# Side-chain substitutions in a minibinder against initiation factor IF-3

The target was bacterial translation initiation factor IF-3.

Target sequence: MQVGGAIGIRKSRTPVRQEETTRVNDQIRASEVRVIDSDGEQVGVLSLQSALEKAQTDGLDLVEVSPKARPPVCRLMDFGKYKYQQSKRTHAAKQNQKITHLKEVKFKPKIEEHDYQFKLRNALRFLDDGDKVKIKVVFYGRMMAHKDMGRTLLNKFLEEVGERSVVEQPIMDEGRNMFMILAPPRKQK

Starting binder sequence: NDEDEEERILPEAFDLLDELERRIPDDPEFQRLYDEVDDGWVNDAPNAELARLRQQVIDLYRRSQ

In silico complex, binder last:
Amino acid sequence: MQVGGAIGIRKSRTPVRQEETTRVNDQIRASEVRVIDSDGEQVGVLSLQSALEKAQTDGLDLVEVSPKARPPVCRLMDFGKYKYQQSKRTHAAKQNQKITHLKEVKFKPKIEEHDYQFKLRNALRFLDDGDKVKIKVVFYGRMMAHKDMGRTLLNKFLEEVGERSVVEQPIMDEGRNMFMILAPPRKQK
Amino acid sequence: NDEDEEERILPEAFDLLDELERRIPDDPEFQRLYDEVDDGWVNDAPNAELARLRQQVIDLYRRSQ
Repeated sequence: MQVGGAIGIRKSRTPVRQEETTRVNDQIRASEVRVIDSDGEQVGVLSLQSALEKAQTDGLDLVEVSPKARPPVCRLMDFGKYKYQQSKRTHAAKQNQKITHLKEVKFKPKIEEHDYQFKLRNALRFLDDGDKVKIKVVFYGRMMAHKDMGRTLLNKFLEEVGERSVVEQPIMDEGRNMFMILAPPRKQK
Repeated sequence: NDEDEEERILPEAFDLLDELERRIPDDPEFQRLYDEVDDGWVNDAPNAELARLRQQVIDLYRRSQ
């Protein structure tokens, strides 16, 4: 838990979970704290009042970074900057938790070049948005005798998408359907 | 949407046409219906037209049993 503490106490705190609300300045309840300065150097164990005075003198905040330590460990820092950095990390993590959808693009075995290009552009947009794309060629009637046309079409499509995708499901022939599934390339770094 | 409805219509129509092809390949009504459904799919006929053709295939199938 975290918060330490109680309700919140009211409000407004988080870790970690979550994060619980970090105690800062007047919110710190211990009578003595171990203080680390803005350079990471240990100042020592100070009374809370002396620690607050040092923070004020240095133009920084006294932030309780290890509330379970004995005495609790506090660090001198710019808490506004710290909260901004935390907000940036949370936004990035939320972005990475985006639900991936599986979009479908269908072709007939005989398709005119203009329609092919339109569908290719749509598939590229889906991949750019982080979605997987099922590329499906549908065969009915007399076209069932010409499955090679669908394989040629899917191979052409895959070549033109190139490094903008990775193949999740290779070409599979499933009765009236021939398909593959492409996924966005993983972002490493 | 139109693609979802097409996927409900065409498989049934072509499944029945394939069975009819095994049973009555030389029947003139069968041959005409196969051509009309095939042309409808190839030429992107409206779903209402495809559904009407499907019903004709169903009716022929029931009569051919």

All structures and binding outcomes described here were predicted by computation, and none was measured in an assay.

## 1. Trp41Phe

Trp41, in the binder's second helix, lay against target Lys108, Pro109, Phe139, Tyr140 and Met143 and hydrogen-bonded to Lys108 through the backbone. With phenylalanine in its place, predicted affinity was much higher.

The smaller ring kept these contacts except Pro109. Elsewhere, binder Glu6 gained a salt bridge to target Lys108, and binder Asp38 settled against target Arg142, hydrogen-bonding to its backbone. Trimming the ring may have let both helices seat better. This design became the template for further substitutions.

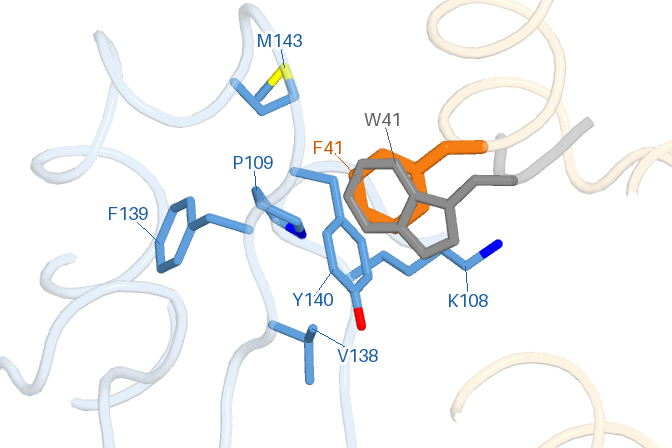
Trp41Phe, with the old side chain in gray, the new one in orange, and target Lys108, Pro109, Val138, Phe139, Tyr140 and Met143 in blue. Dashes in these pictures mark polar contacts in a single prediction; only those that persist from model to model count as bonds in the text.

## 2. Glu6Asp and Asp44Ser

Binder Glu6, in the first helix, and Asp44, in a loop, each formed a salt bridge with target Lys108. Changing them to aspartate and serine was disfavored by the calculation.

Ser44 hydrogen-bonded to the lysine, but Asp6 found no lasting partner, perhaps for lack of reach. The salt bridges from binder Glu3 to target Lys119 and from binder Glu7 to target Lys136 also disappeared. Neither substitution could be blamed individually, and neither was kept.

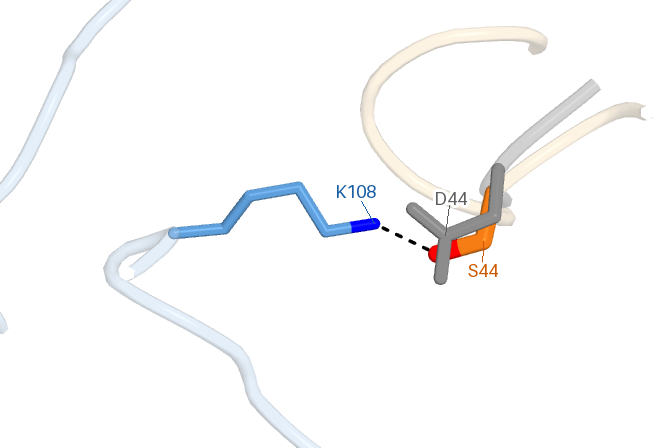
Asp44Ser beside target Lys108.

## 3. Tyr34Leu and Val42Phe

In the binder's second helix, Tyr34 rested on target Gly141 and Arg142, while Val42 only grazed target Met143. The design with leucine and phenylalanine at these positions ranked far worse.

No reliable binding geometry emerged. Losing the flat tyrosine ring or crowding position 42 could have been responsible, but the pair did not distinguish these possibilities. The template stood.

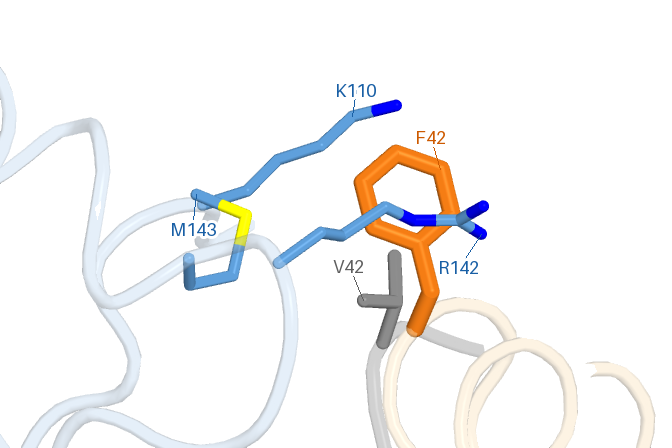
Val42Phe with target Lys110, Arg142 and Met143.

## 4. Val42Ala

Binder Val42, with its marginal contact to target Met143, was next shortened to alanine. Predicted affinity decreased.

Alanine made no persistent contact, and the neighboring Phe41 lost its packing against target Phe139 and Met143. Valine therefore seemed to help position the adjacent ring, and it was retained.

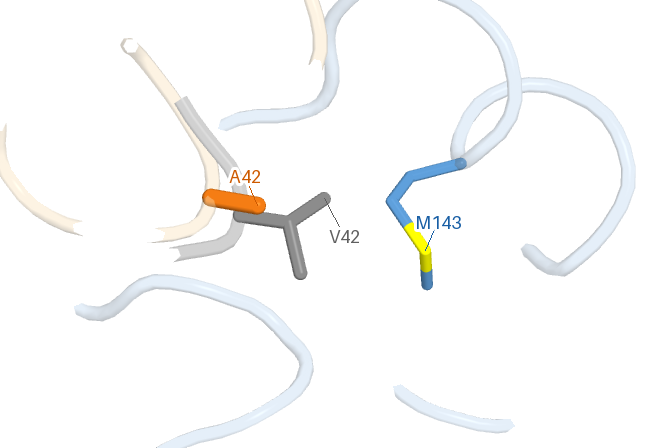
Val42Ala near target Met143.

## 5. Asp18Trp

Asp18, in the binder's first helix, formed a salt bridge with target Arg176. Its replacement by tryptophan was far inferior by the score.

The complex could not be modelled with confidence. A bulky, neutral indole cannot supply the charge that pairs with arginine, and it may also have been hard to accommodate. Aspartate stayed.

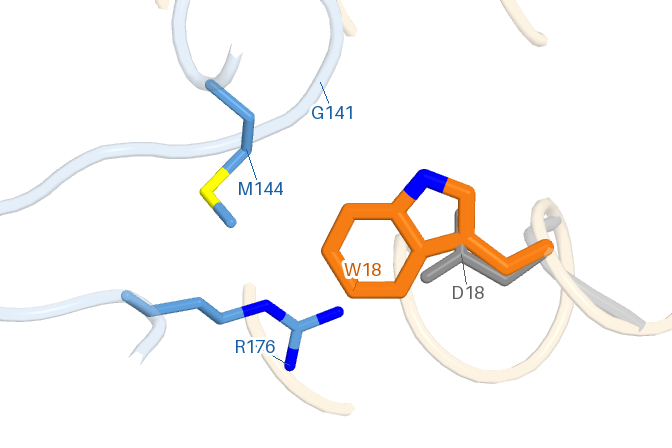
Asp18Trp, overlaid on the template's pose, with target Gly141, Met144 and Arg176.

## 6. Val42Pro

Proline was substituted for binder Val42, the helical residue that brushed target Met143. The calculation strongly disfavored this design.

Its placement on the target was uncertain. Proline lacks an amide hydrogen and restricts the backbone, so it may have distorted the helix right beside Phe41. The substitution was dropped.

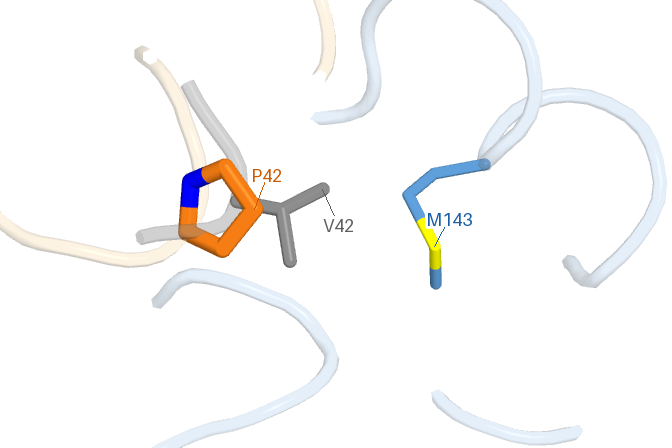
Val42Pro, superimposed on the template's pose, near target Met143.

## 7. Glu3Gln and Phe41Met

Binder Glu3, early in the first helix, lay against target Lys106 and formed a salt bridge with Lys119. Binder Phe41 contacted target Lys108, Phe139, Tyr140 and Met143. With glutamine and methionine in their respective places, predicted affinity was much lower.

No dependable pose was found. The design had given up both a charge and a rigid aromatic ring, and either loss might have mattered. The template was unchanged.

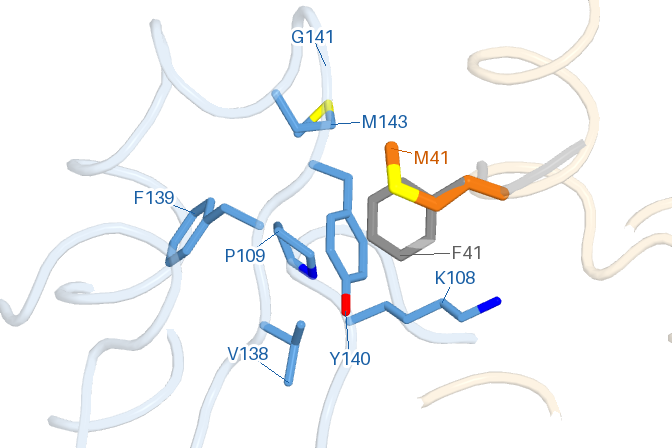
Phe41Met, overlaid on the template's pose, with target Lys108, Pro109, Val138, Phe139, Tyr140, Gly141 and Met143.

## 8. Leu10Phe

Leu10, in the binder's first helix, packed against target Tyr140. Phenylalanine at this position ranked far worse.

The calculation gave no trustworthy arrangement of the two proteins. Although aromatic rings often pair well, the space beside Tyr140 may have been too tight for one. Leucine was kept.

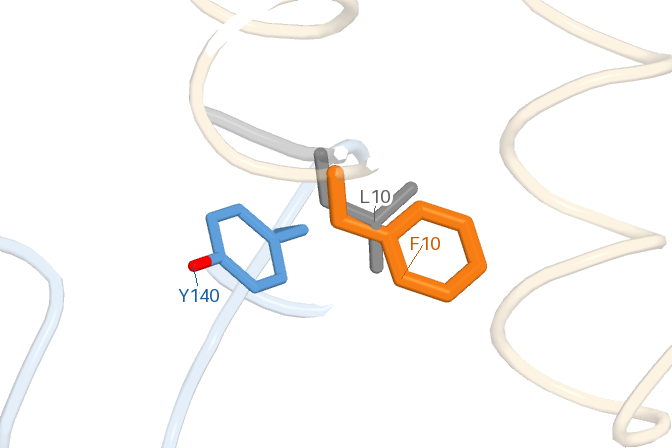
Leu10Phe next to target Tyr140.

## 9. Asp44Asn

The binder's loop residue Asp44, which formed a salt bridge with target Lys108, was changed to its neutral amide, asparagine. Predicted affinity increased.

Asn44 hydrogen-bonded to the same lysine. A charge here was apparently dispensable, possibly because binder Glu6 already paired with Lys108, although the contacts alone did not explain the gain. Asn44 joined Phe41 in the template.

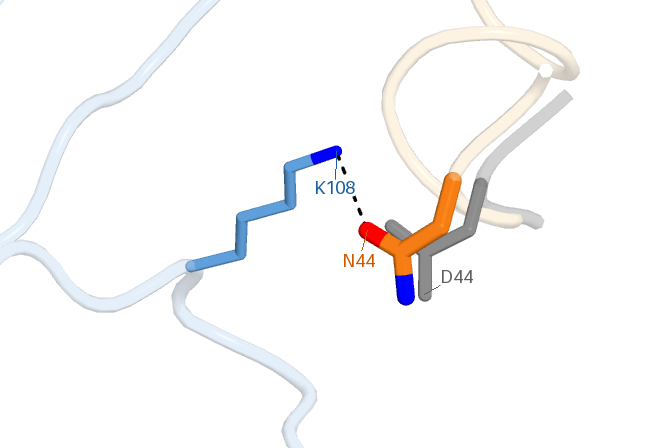
Asp44Asn beside target Lys108.

## 10. Pro11Asp and Asp39Glu

Pro11, within the binder's first helix, rested on target Tyr140, whereas Asp39, in the second, had no lasting contact with the target. Substituting aspartate and glutamate, respectively, was strongly favored by the calculation.

Asp11 preserved the packing on Tyr140, hydrogen-bonded to it and formed a salt bridge with target Arg176. Binder Glu7 gained a backbone hydrogen bond with Tyr140, while its packing on target Lys106 and that of binder Tyr34 on target Gly141 were lost. Glu39 remained unengaged.

The new polar contacts, and perhaps a more regular helix without proline, pointed to position 11, but the substitutions were not tested separately. Both entered the template.

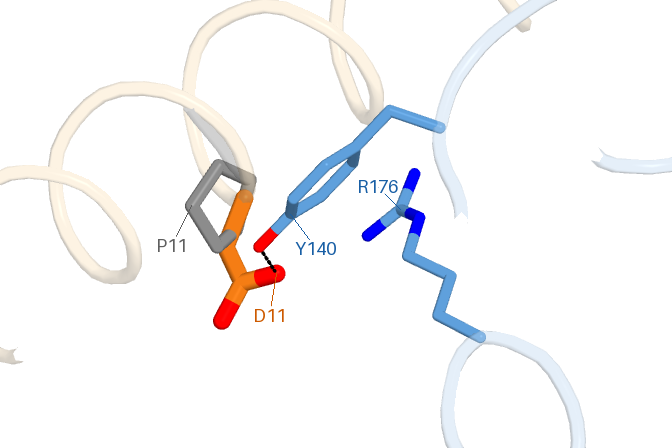
Pro11Asp with target Tyr140 and Arg176.

## 11. Asp11Ile

Binder Asp11, now engaging target Tyr140 and Arg176, was exchanged for isoleucine. The design was inferior by the score.

Ile11 still packed on Tyr140, but its hydrogen bond and salt bridge were gone, as was the backbone bond from binder Glu7 to Tyr140. Added packing of binder Tyr34 on target Gly141 and binder Phe41 on target Val138 did not compensate. Since proline and isoleucine both offered only nonpolar contact, the carboxylate itself appeared valuable, and it stayed.

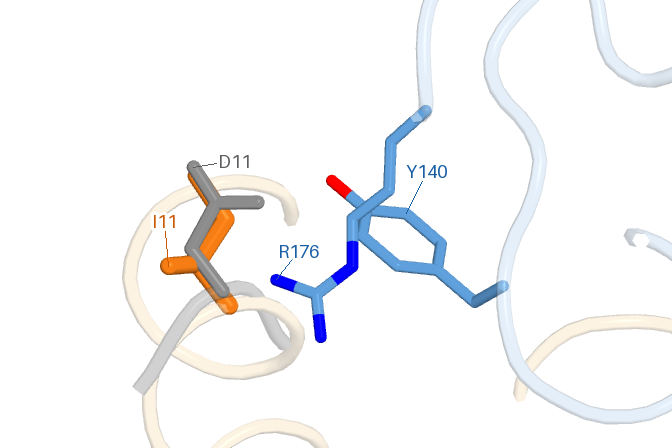
Asp11Ile with target Tyr140 and Arg176.

## 12. Phe41Ile

Isoleucine was placed at binder position 41, where phenylalanine spanned target Lys108, Phe139, Tyr140 and Met143. Predicted affinity decreased sharply.

Ile41 touched only Tyr140 and lost the backbone hydrogen bond to Lys108. Binder Asp38 also lost its bond to the backbone of target Arg142, though binder Phe14 gained a backbone bond with target Arg176. A short, branched side chain probably could not cover the patch that either aromatic ring had covered. Phe41 was retained.

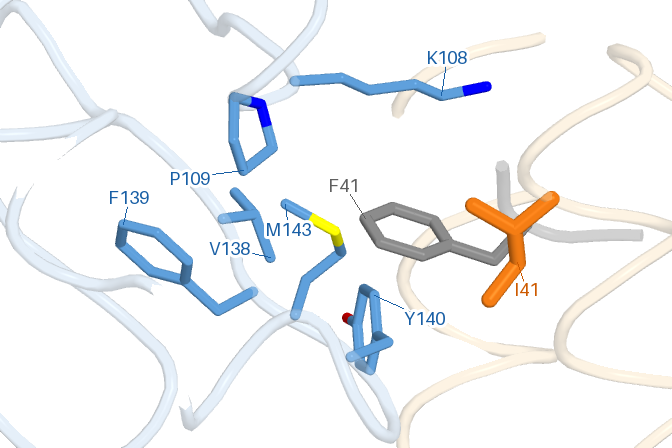
Phe41Ile among target Lys108, Pro109, Val138, Phe139, Tyr140 and Met143.

## 13. Asp18Trp and Phe41Ile

Two earlier substitutions were combined, replacing binder Asp18, the partner of target Arg176, and binder Phe41, the ring beside target Phe139 and Met143. Together they ranked far worse than the template.

The binder adopted a different pose. Trp18 lay against target Phe107, Lys108, Ile111, Asp115 and Lys119, and Ile41 against Val138, Tyr140 and Arg176. These new contacts probably reflected the loss of the original anchors and did not make up for it. The design was set aside.

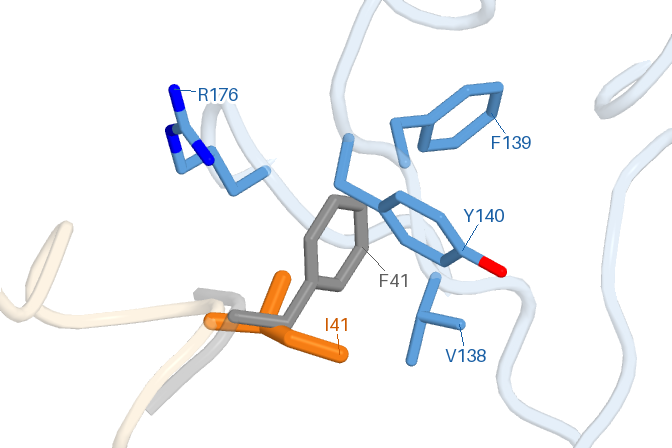
Phe41Ile, with the template laid onto the new pose, near target Val138, Phe139, Tyr140 and Arg176.

## 14. Glu3Ile

Binder Glu3 formed a salt bridge with target Lys119, and it met target Lys106 through packing and a backbone hydrogen bond. With isoleucine there, predicted affinity was much lower.

Of these interactions, only the packing on Lys106 survived. The acid likely secured this end of the helix between the lysines, a view consistent with the earlier design containing Gln3. The template kept glutamate.

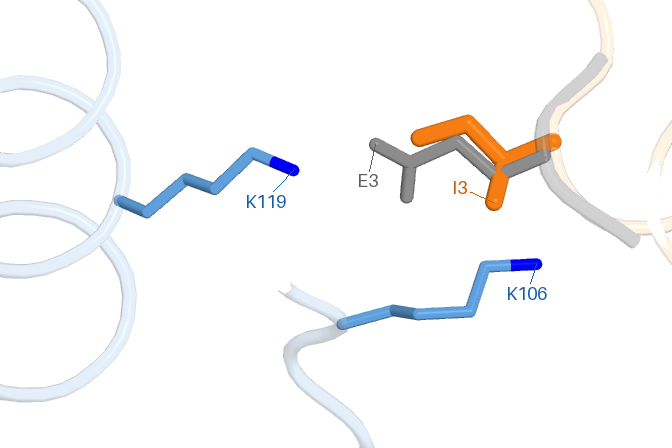
Glu3Ile with target Lys106 and Lys119.

## 15. Glu6Val

Valine replaced binder Glu6, the salt-bridge partner of target Lys108 in the first helix. The calculation disfavored the change by a wide margin.

Val6 had no stable contact with the target. Aspartate had also failed to make one, suggesting that this position needed both the charge and the length of glutamate. Glu6 remained.

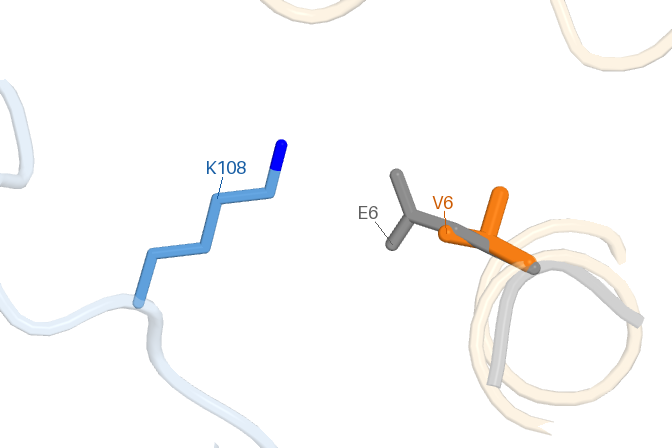
Glu6Val near target Lys108.

## 16. Glu7Gln

Binder Glu7 formed salt bridges with target Lys106 and Lys136 and a backbone hydrogen bond with Tyr140, but sat close to the like charge of target Glu104. Glutamine left predicted affinity essentially unchanged.

Gln7 hydrogen-bonded to both lysines and to target Asn177, packed on Val138 and kept the bond with Tyr140. Binder Asp11 also gained a backbone bond with target Arg176. These contacts and the relief of repulsion may have offset the lost salt bridges. The template was left as it was.

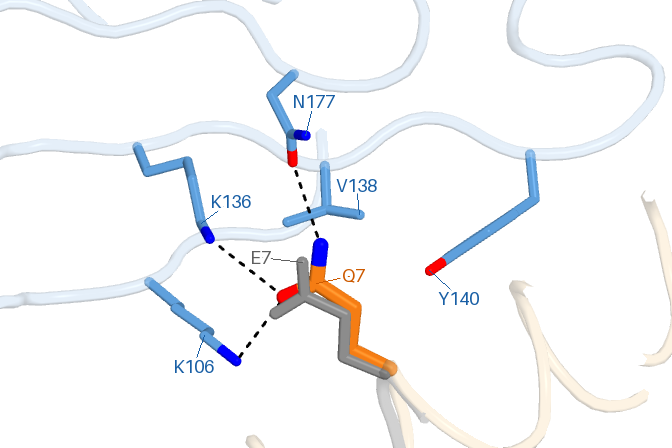
Glu7Gln with target Lys106, Lys136, Val138, Tyr140 and Asn177.

## The resulting binder

The best design overall was design 10, carrying Pro11Asp, Asp39Glu, Trp41Phe and Asp44Asn. It ranked far better than the starting binder, and its interface was predicted with confidence.

Final binder sequence: NDEDEEERILDEAFDLLDELERRIPDDPEFQRLYDEVDEGFVNNAPNAELARLRQQVIDLYRRSQ

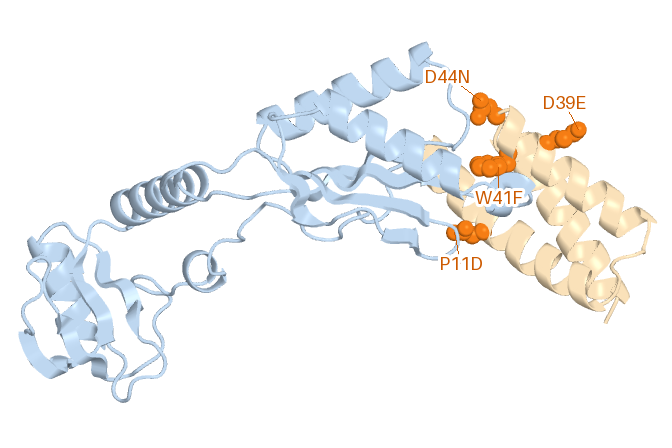
The final complex, with the target in pale blue, the binder in pale orange, and side chains that differ from the start as orange spheres.

## What the target wants from a binder

The predictions favored closely fitted nonpolar contacts around target Phe139, Tyr140 and Met143. On the binder, Phe41 served better than tryptophan or isoleucine, Val42 appeared to support it, and leucine was preferred to phenylalanine at position 10. Binder Phe14 and Tyr34 added packing along target Tyr140 to Arg142, though neither was varied alone.

Around this center, the calculations favored binder acids facing the target's basic residues: Glu3 toward Lys119, Glu6 toward Lys108, and Asp11 and Asp18 toward Arg176. Binder Asp15 also paired with Arg176, and Asp35 and Asp38 with Arg142, but these went untested. Charge was not needed everywhere, since asparagine was preferred at position 44 and glutamine was tolerated at position 7, near the target's acidic Glu104.

The changes to avoid, by these predictions, were hydrophobic replacements for the acids at binder positions 3, 6, 11 and 18, extra bulk at 10, loss of the aromatic ring at 41, and alanine or proline at 42.